# Side-chain replacements in a minibinder against a MarR family regulator

The target is a DNA-binding transcriptional regulator of the MarR family, from Gammaproteobacteria.

Target sequence: MNDELFNLIERLANLLRQETRLEGLSLGLQPIQQEALYYLSTCNRYSDTTLAVTEFLGLTKGTVSQSLKVLENKSLIIRQKDEKDKRITHLKVTNSGQAFLAKTCPPQKFSSAVKNLSTHEQDETKDLLYKLLNNYQEVTGRTAFGVCKNCKFNQNTPEGIRCGLTFETLSLDDVKLICKEYST

Starting binder sequence: GLYEEVDSRIEEDLSEEILDDYLKIYKRLGEEEYKKRAKKDLMDNLFDMGDDLVWEYYEDPSLSEEELEEKYEEAFEELIKRFEEAIDEYLQ

Modelled complex:
């Protein structure tokens, strides 16, 4: 019987969405602009393009494009050409963008609620939520846009962590990021 | 017009060499995975170019936000078809 679990997750998501919306609007961003900014702050360097944002959010191309222009005009993101392939333009979150997110993601009241859990309880909750998220992504067939650490191309080698798709070295910070090429 | 300029820019962008990283994918993971990954990255590149051009051609202060988004969406539908056709031909 999973109705209670579904209802609890839905209630938490609604609270978080409402708090994030209110804080973001008070600081001048519409919800979709906040979602785009948050995604860009959590995605890896292979996943920070306009098309990747469009695919992740599942919105119209015009809406996403206009939202990204707003973020750029507010200096919350910048465009950078890739060092190896000048055809690729990366959308990078600026220091101002990170400061905005520090105020809105997670909302302050959510952070306060989490601090009332022990470190052990926080770790257990993360582990269970990761398991649920991974299982749900598999049954829906939506395996893209997952955390690099859990990707089938994440390879532990004696020389360190490497991506089996790009053949590049991955730092311990890199493996925590969202990747558009995530596969299981 | 817009589509003639798009076709010209596609030809310019796809005239460049395939990156060594895609050739490694071909060698290790096979032709199907190579084409899948290369197509996604090439689509990223062409999408970004197309976005700039569509804004340049349809920026009009007399149009409402909804009218601009409709024009954008119509143009992007045609651009995506052109991108996919060109990428598929390029990767053959």
């Amino acid at each position: 019987m999973n109705d209670e679990l579904f209802n609890l997750i839905e209630r938490l998501a609604n609270l978080l969405r409402q708090e994030t919306r209110l804080e973001g609007l008070s600081l001048g961003l519409q919800p979709i602009q906040q979602e785009a900014l948050y995604y860009l702050s959590t995605c890896n360097r292979y996943s920070d393009t306009t098309l990747a944002v469009t695919e992740f959010l599942g919105l119209t191309k015009g809406t996403v494009s206009q939202s990204l222009k707003v973020l750029e005009n507010k200096s919350l993101i910048i465009r950078q050409k890739d060092e190896k392939d000048k055809r690729i333009t990366h959308l990078k979150v600026t220091n101002s963008g990170q400061a905005f997110l520090a105020k809105t993601c997670p909302p302050q009241k959510f952070s306060s609620a989490v601090k009332n859990l022990s470190t052990h309880e926080q770790d257990e909750t993360k582990d269970l939520l990761y398991k649920l998220l991974n299982n749900y992504q598999e049954v829906t067939g939506r395996t893209a846009f997952g955390v690099c650490k859990n990707c089938k191309f994440n390879q532990n080698t004696p020389e360190g962590i490497r991506c089996g798709l790009t053949f590049e070295t991955l730092s311990l910070d890199d493996v925590k990021l969202i990747c558009k090429e995530y596969s299981t | 017009g817009l589509y003639e300029e798009v076709d010209s820019r596609i030809e310019e962008d796809l005239s460049e060499e395939i990156l060594d990283d895609y050739l490694k994918i071909y060698k290790r993971l096979g032709e199907e995975e190579y084409k899948k990954r290369a197509k996604k990255d090439l689509m990223d590149n062409l999408f970004d170019m197309g976005d700039d051009l569509v804004w340049e051609y349809y920026e009009d202060p007399s149009l409402s936000e909804e009218e601009l988004e409709e024009k954008y969406e119509e143009a992007f539908e045609e651009l995506i078809k052109r991108f996919e056709e060109a990428i598929d031909e390029y990767l053959q």

All complexes described here are modelled, and every binding outcome is a prediction rather than a measurement.

## 1. E73Q

The predicted verdict on E73Q is reduced binding relative to the starting design, which remains the reference. Binder Glu73, in helix 4, lightly touches target Thr60, Lys61 and Gly62. The candidate cannot be placed reliably, but losing a negative charge beside that lysine is a plausible cost.

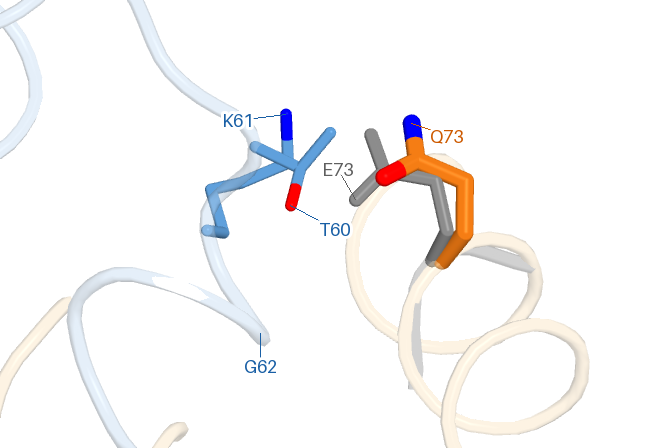
E73Q overlaid on the reference pose, with the old side chain in gray, the new one in orange and target Thr60, Lys61 and Gly62 in blue. Each close-up shows one of several predicted models, with close polar atoms joined by dashes; a bond that most other predictions lack is treated as absent in the text.

## 2. D13W

Once D13W is introduced, the binder is expected to hold the target more loosely, so the reference stands. Binder Asp13, in helix 1, hydrogen-bonds through its backbone to target Arg87. The new contacts are uncertain; a bulky, neutral indole may suit the arginine's surroundings less well than a small acid.

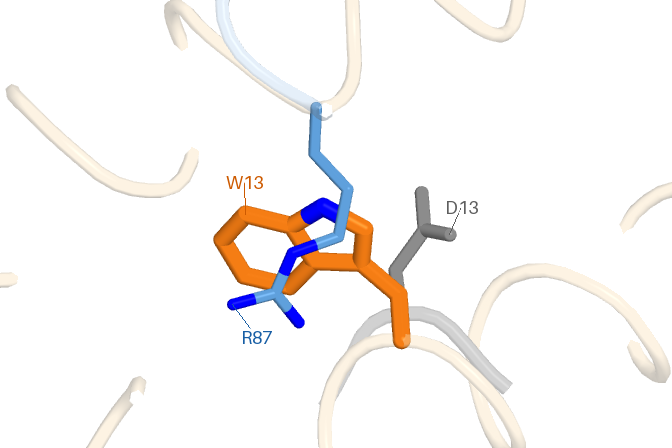
D13W beside target Arg87.

## 3. F47E

For F47E, the computed verdict is unfavorable, and the replacement is dropped. Phe47, in binder helix 3, rests against target Thr50, Leu51 and Lys61. No dependable arrangement emerges with glutamate, which presumably puts a charge where the ring covered nonpolar surface.

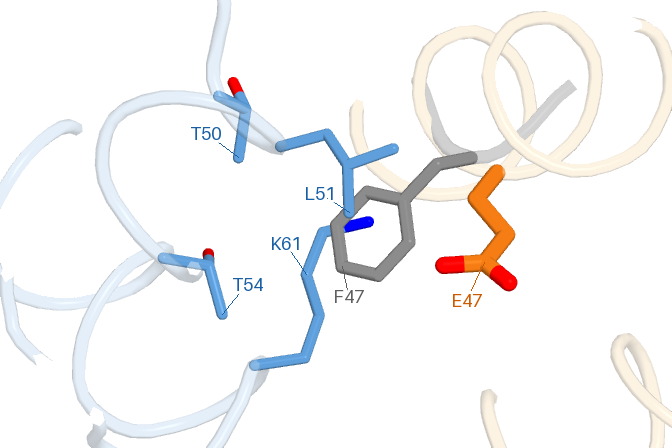
F47E among target Thr50, Leu51, Thr54 and Lys61.

## 4. W55Y

The binder bearing W55Y is predicted to stick less well than the reference, and tryptophan stays. Binder Trp55, in helix 3, hydrogen-bonds to target Ser65 and lies across Ser65, Gln66 and Lys69. The candidate's placement is unresolved, but tyrosine's smaller ring may be unable to supply both the bond and the coverage.

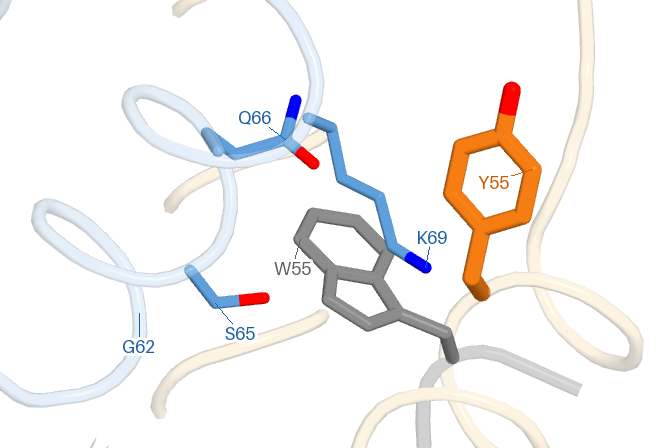
W55Y with target Gly62, Ser65, Gln66 and Lys69.

## 5. I18D

Modelling I18D gives improved binding, and this candidate becomes the reference. Ile18, in binder helix 2, has no steady target contact, whereas aspartate just reaches target Arg87. Elsewhere, binder Tyr26 gains contact with target Leu165, and binder Glu69 with target Gln66. Binder Glu16 loses its salt bridge to Arg87 but escapes the like charge of target Asp85, against which binder Leu19 also stops resting. The gain may reflect attraction to the arginine, this wider rearrangement, or both.

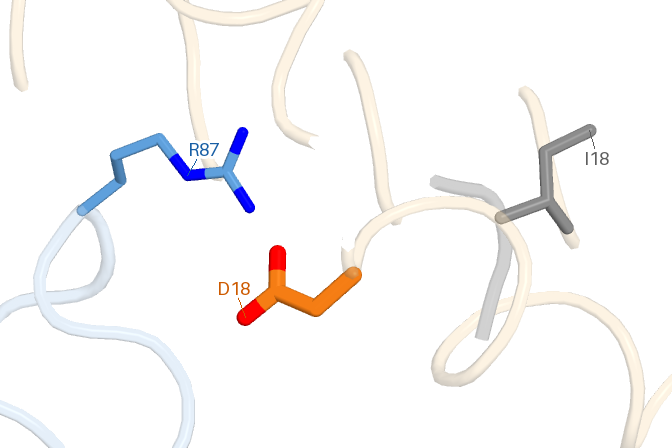
I18D near target Arg87, with the previous binder overlaid on the new pose.

## 6. R28M

The binder bearing R28M falls far short of the reference in predicted binding and is set aside. Binder Arg28, in helix 2, lies against target Phe167. Methionine yields no trustworthy complex; it keeps a long side chain but lacks the flat, charged guanidinium group that may favor the aromatic ring.

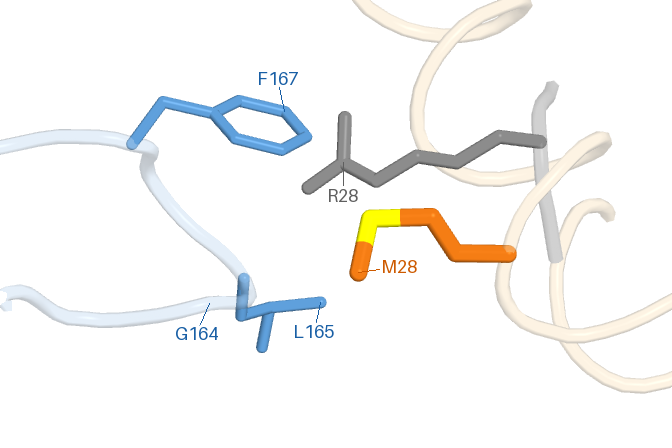
R28M with target Gly164, Leu165 and Phe167.

## 7. L19F

The verdict on L19F is greatly reduced predicted binding, so leucine is retained. In the reference, Leu19 of binder helix 2 only grazes target Arg87. A rigid ring may be hard to accommodate, although without a reliable structure the contacts do not explain so large a loss.

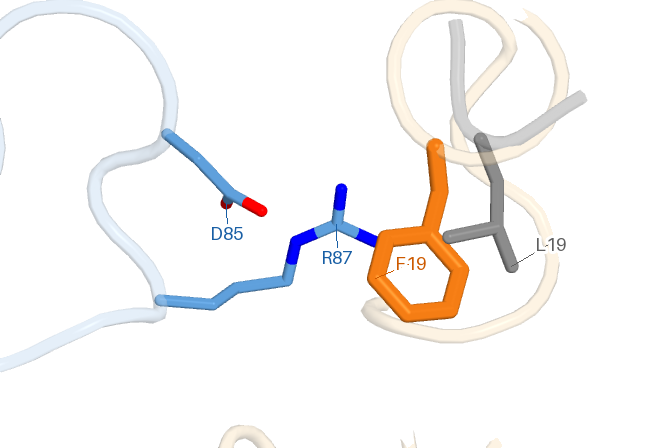
L19F near target Asp85 and Arg87.

## 8. E73A

With E73A in place, the modelled binder holds the target more loosely, and the reference is unchanged. Binder Glu73 now forms a salt bridge with target Lys61 and a hydrogen bond to the backbone of Gly62. Alanine's methyl group can make neither, a likely reason for the loss, though the candidate's position is uncertain.

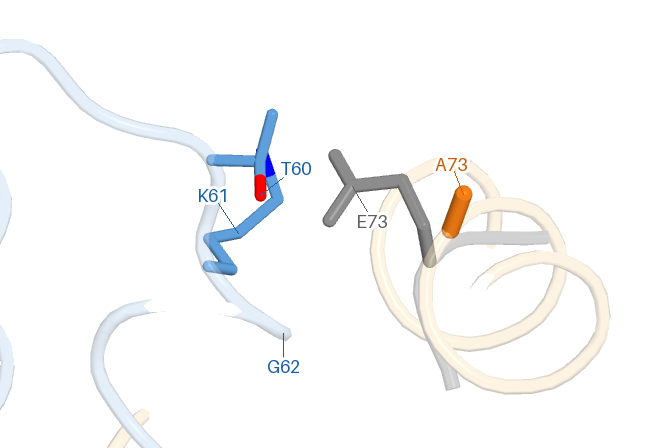
E73A overlaid on the reference pose, with target Thr60, Lys61 and Gly62.

## 9. R28Q

For R28Q, the prediction is unfavorable, and arginine stays. Whether glutamine preserves the contact of binder Arg28 with target Phe167 is unknown, as the complex is poorly defined. Both a polar and a nonpolar neutral substitute fare worse, suggesting that arginine's charge or shape matters.

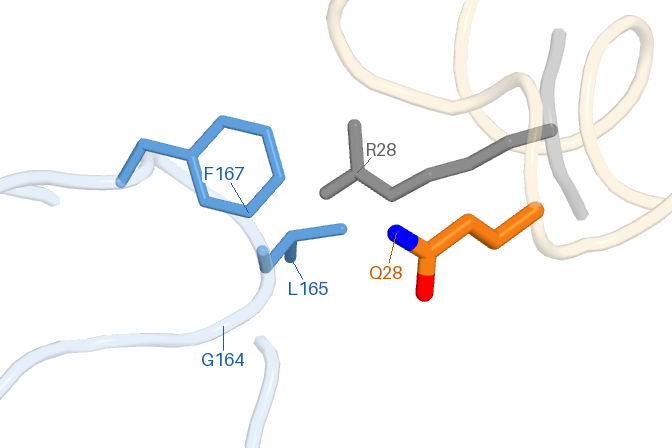
R28Q overlaid on the reference pose, with target Gly164, Leu165 and Phe167.

## 10. E73D

The binder bearing E73D is expected to stick better than the reference and takes its place, carrying I18D/E73D. Binder Asp73 gives up the salt bridge to target Lys61, keeps the hydrogen bond to the Gly62 backbone, and adds others to Thr60 and the Lys61 backbone. Binder Trp55 also settles against target Ser65. Given the glutamine and alanine results, this site appears to prefer a carboxylate, best presented on a short side chain.

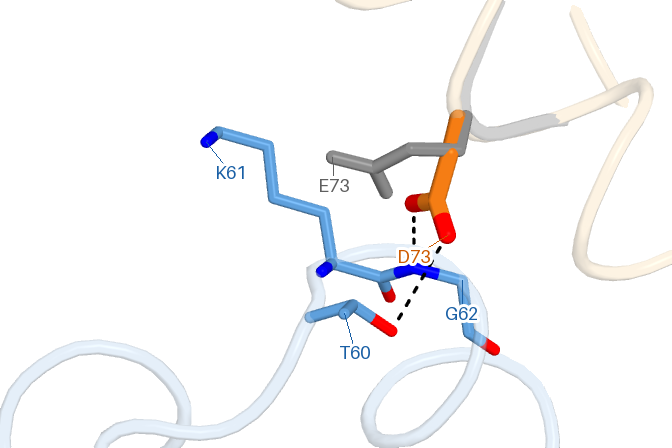
E73D beside target Thr60, Lys61 and Gly62.

## 11. R37K

Modelling R37K leaves binding essentially unaltered, and the reference is kept. Arg37, in binder helix 3, contacts target Phe153 and Leu165, forms a salt bridge with Glu181 and hydrogen-bonds to Ser183. Lysine retains only the Leu165 contact and the salt bridge, while several contacts shift elsewhere. A long, positive side chain seems sufficient.

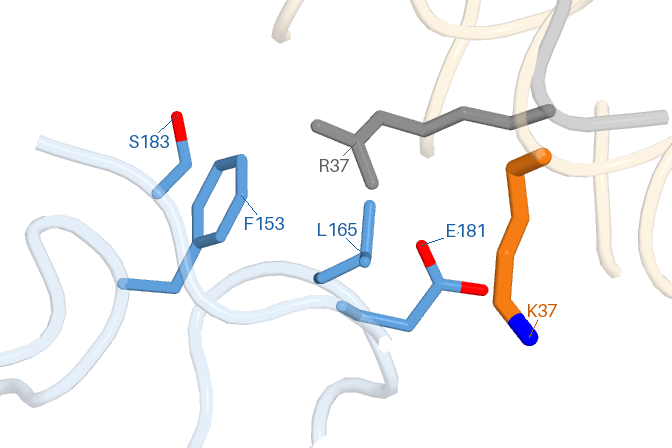
R37K with target Phe153, Leu165, Glu181 and Ser183.

## 12. L19Y

The binder bearing L19Y underperforms the reference in the predictions and is discarded. Tyrosine meets target Arg87 more fully than leucine does, but binder Tyr22 loses its contacts with target Lys84 and Asp85, and binder Asp73 its bond to the target Lys61 backbone. Together with L19F, this suggests that an aromatic ring here disturbs more than it adds.

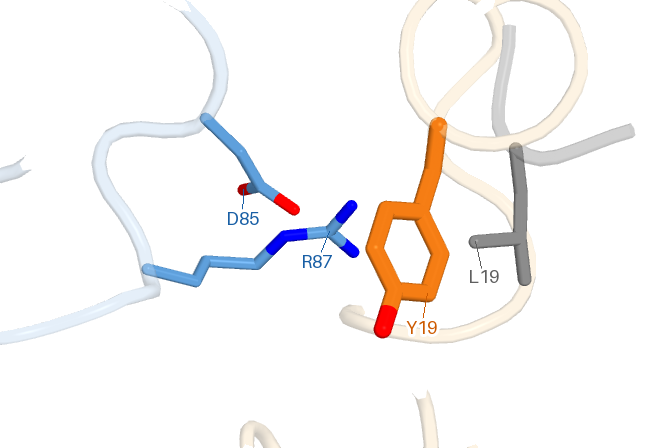
L19Y near target Asp85 and Arg87.

## 13. L29M

The computed verdict on L29M is sharply reduced binding, so the reference stands. Leu29, in binder helix 2, brushes target Phe153 and Leu165, and methionine engages both more closely. However, binder Trp55 loses packing against target Ser65, and binder Glu69 loses its contact with target Gly62 and its hydrogen bond to Thr63. The longer side chain may shift the binder at the expense of that other patch.

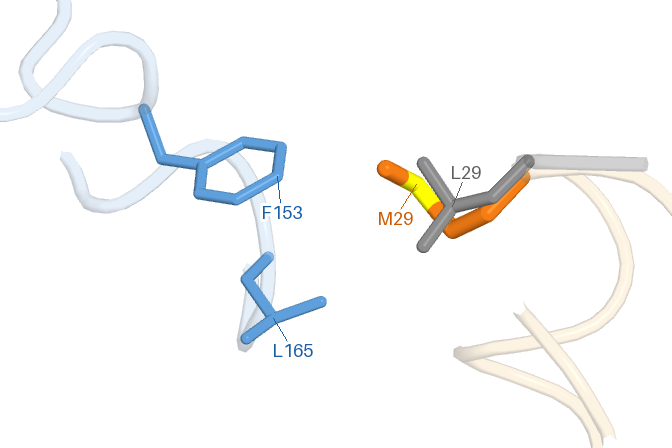
L29M beside target Phe153 and Leu165.

## 14. D41Y

Once D41Y is introduced, the binder is predicted to hold the target more tightly, making I18D/D41Y/E73D the reference. Asp41, in binder helix 3, sits near the like charge of target Glu181; tyrosine instead hydrogen-bonds to target Asp85 and leans on Ile88. Binder Leu29 gains contact with target Leu165 and binder Asp48 bonds to target Thr50, while binder Arg37 leaves target Phe153. Relieved repulsion and new contacts probably both contribute.

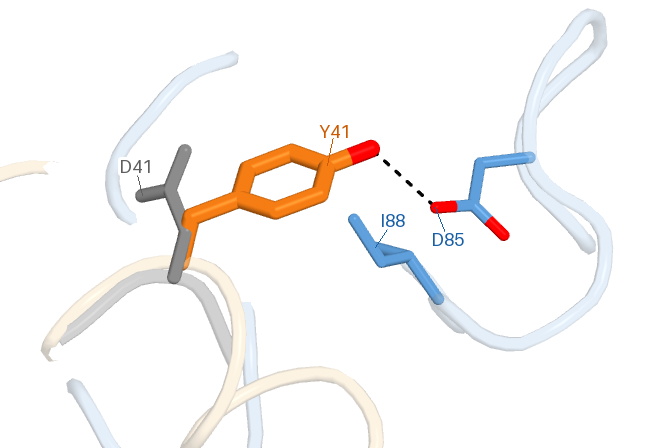
D41Y with target Asp85 and Ile88.

## 15. Y26V

For Y26V, the modelled verdict is strongly unfavorable, and tyrosine is retained. Either residue at this position in binder helix 2 contacts target Leu165. With valine, binder Leu29 gains contact with target Phe153, but binder Tyr22 loses its hold on target Lys84 and Asp85. The large ring may support Tyr22, one helical turn away, and valine is also less suited to helices.

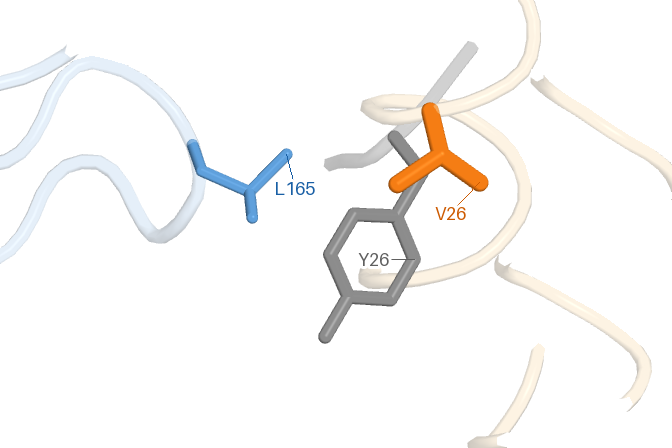
Y26V beside target Leu165.

## 16. E65H

The binder bearing E65H is expected to stick about as well as the reference, which stays. Glu65, in binder helix 4, skims target Gln66, whereas histidine lies against it and hydrogen-bonds through both backbone and side chain. These additions bring no evident benefit, perhaps because they merely replace bonds to water.

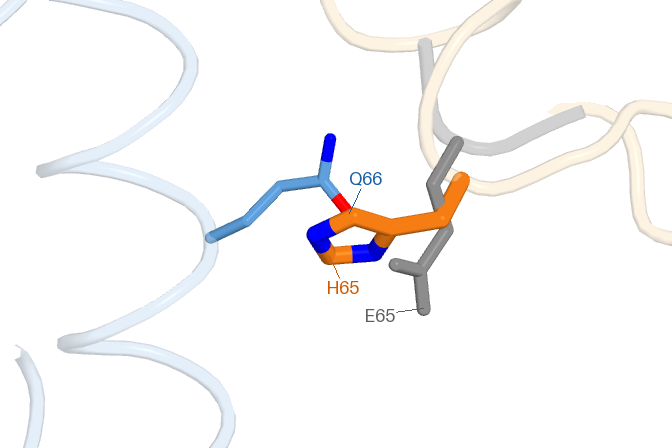
E65H beside target Gln66.

## 17. N45A

Modelling N45A gives improved binding, and the replacement is kept. Asn45, in binder helix 3, hydrogen-bonds to target Asp85 and contacts Arg87 and Ile88; alanine only just reaches the latter two. The contacts do not explain the gain, although alanine favors helices and may leave more room for binder Tyr41.

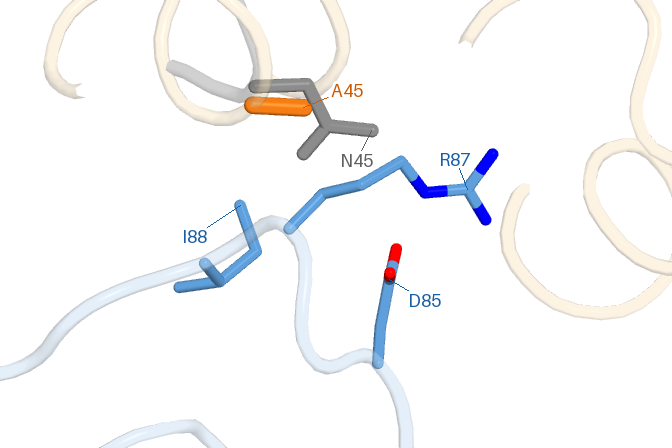
N45A with target Asp85, Arg87 and Ile88.

## What the predictions favor

The best design overall is I18D/D41Y/N45A/E73D, whose predicted binding is far better than that of the start.

Final binder sequence: GLYEEVDSRIEEDLSEEDLDDYLKIYKRLGEEEYKKRAKKYLMDALFDMGDDLVWEYYEDPSLSEEELEEKYDEAFEELIKRFEEAIDEYLQ

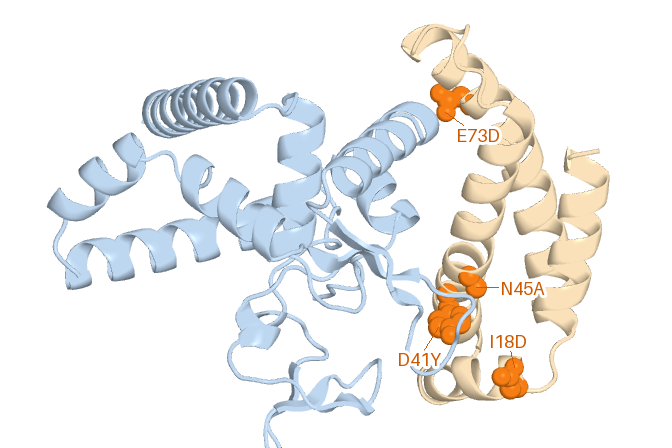
The final complex, with the target in pale blue, the binder in pale orange and side chains that differ from the start as orange spheres.

Along the target's Thr49 to Lys69 region, the predictions favor large aromatics at binder positions 47 and 55, specifically phenylalanine and tryptophan, and a short acid at 73. Binder Asp44, Asp48, Asp51 and Glu69 add hydrogen bonds there, though no candidate tests them. Around target Lys84 to Ile88, the favored binder residues are aspartate at 13 and 18, leucine at 19, tyrosine at 41 and alanine at 45. Facing target Leu165, Phe167 and Glu181, the binder does best with Tyr26, Arg28, Leu29 and a long, positive side chain at 37.

The predictions argue against acids at binder positions 41 and 47, neutral residues at 28 and 73, aromatic rings at 13 and 19, valine at 26 and methionine at 29. Closer local contact is no guarantee of better predicted binding, particularly when binder Tyr22, Trp55 or Glu69 loses contacts in exchange.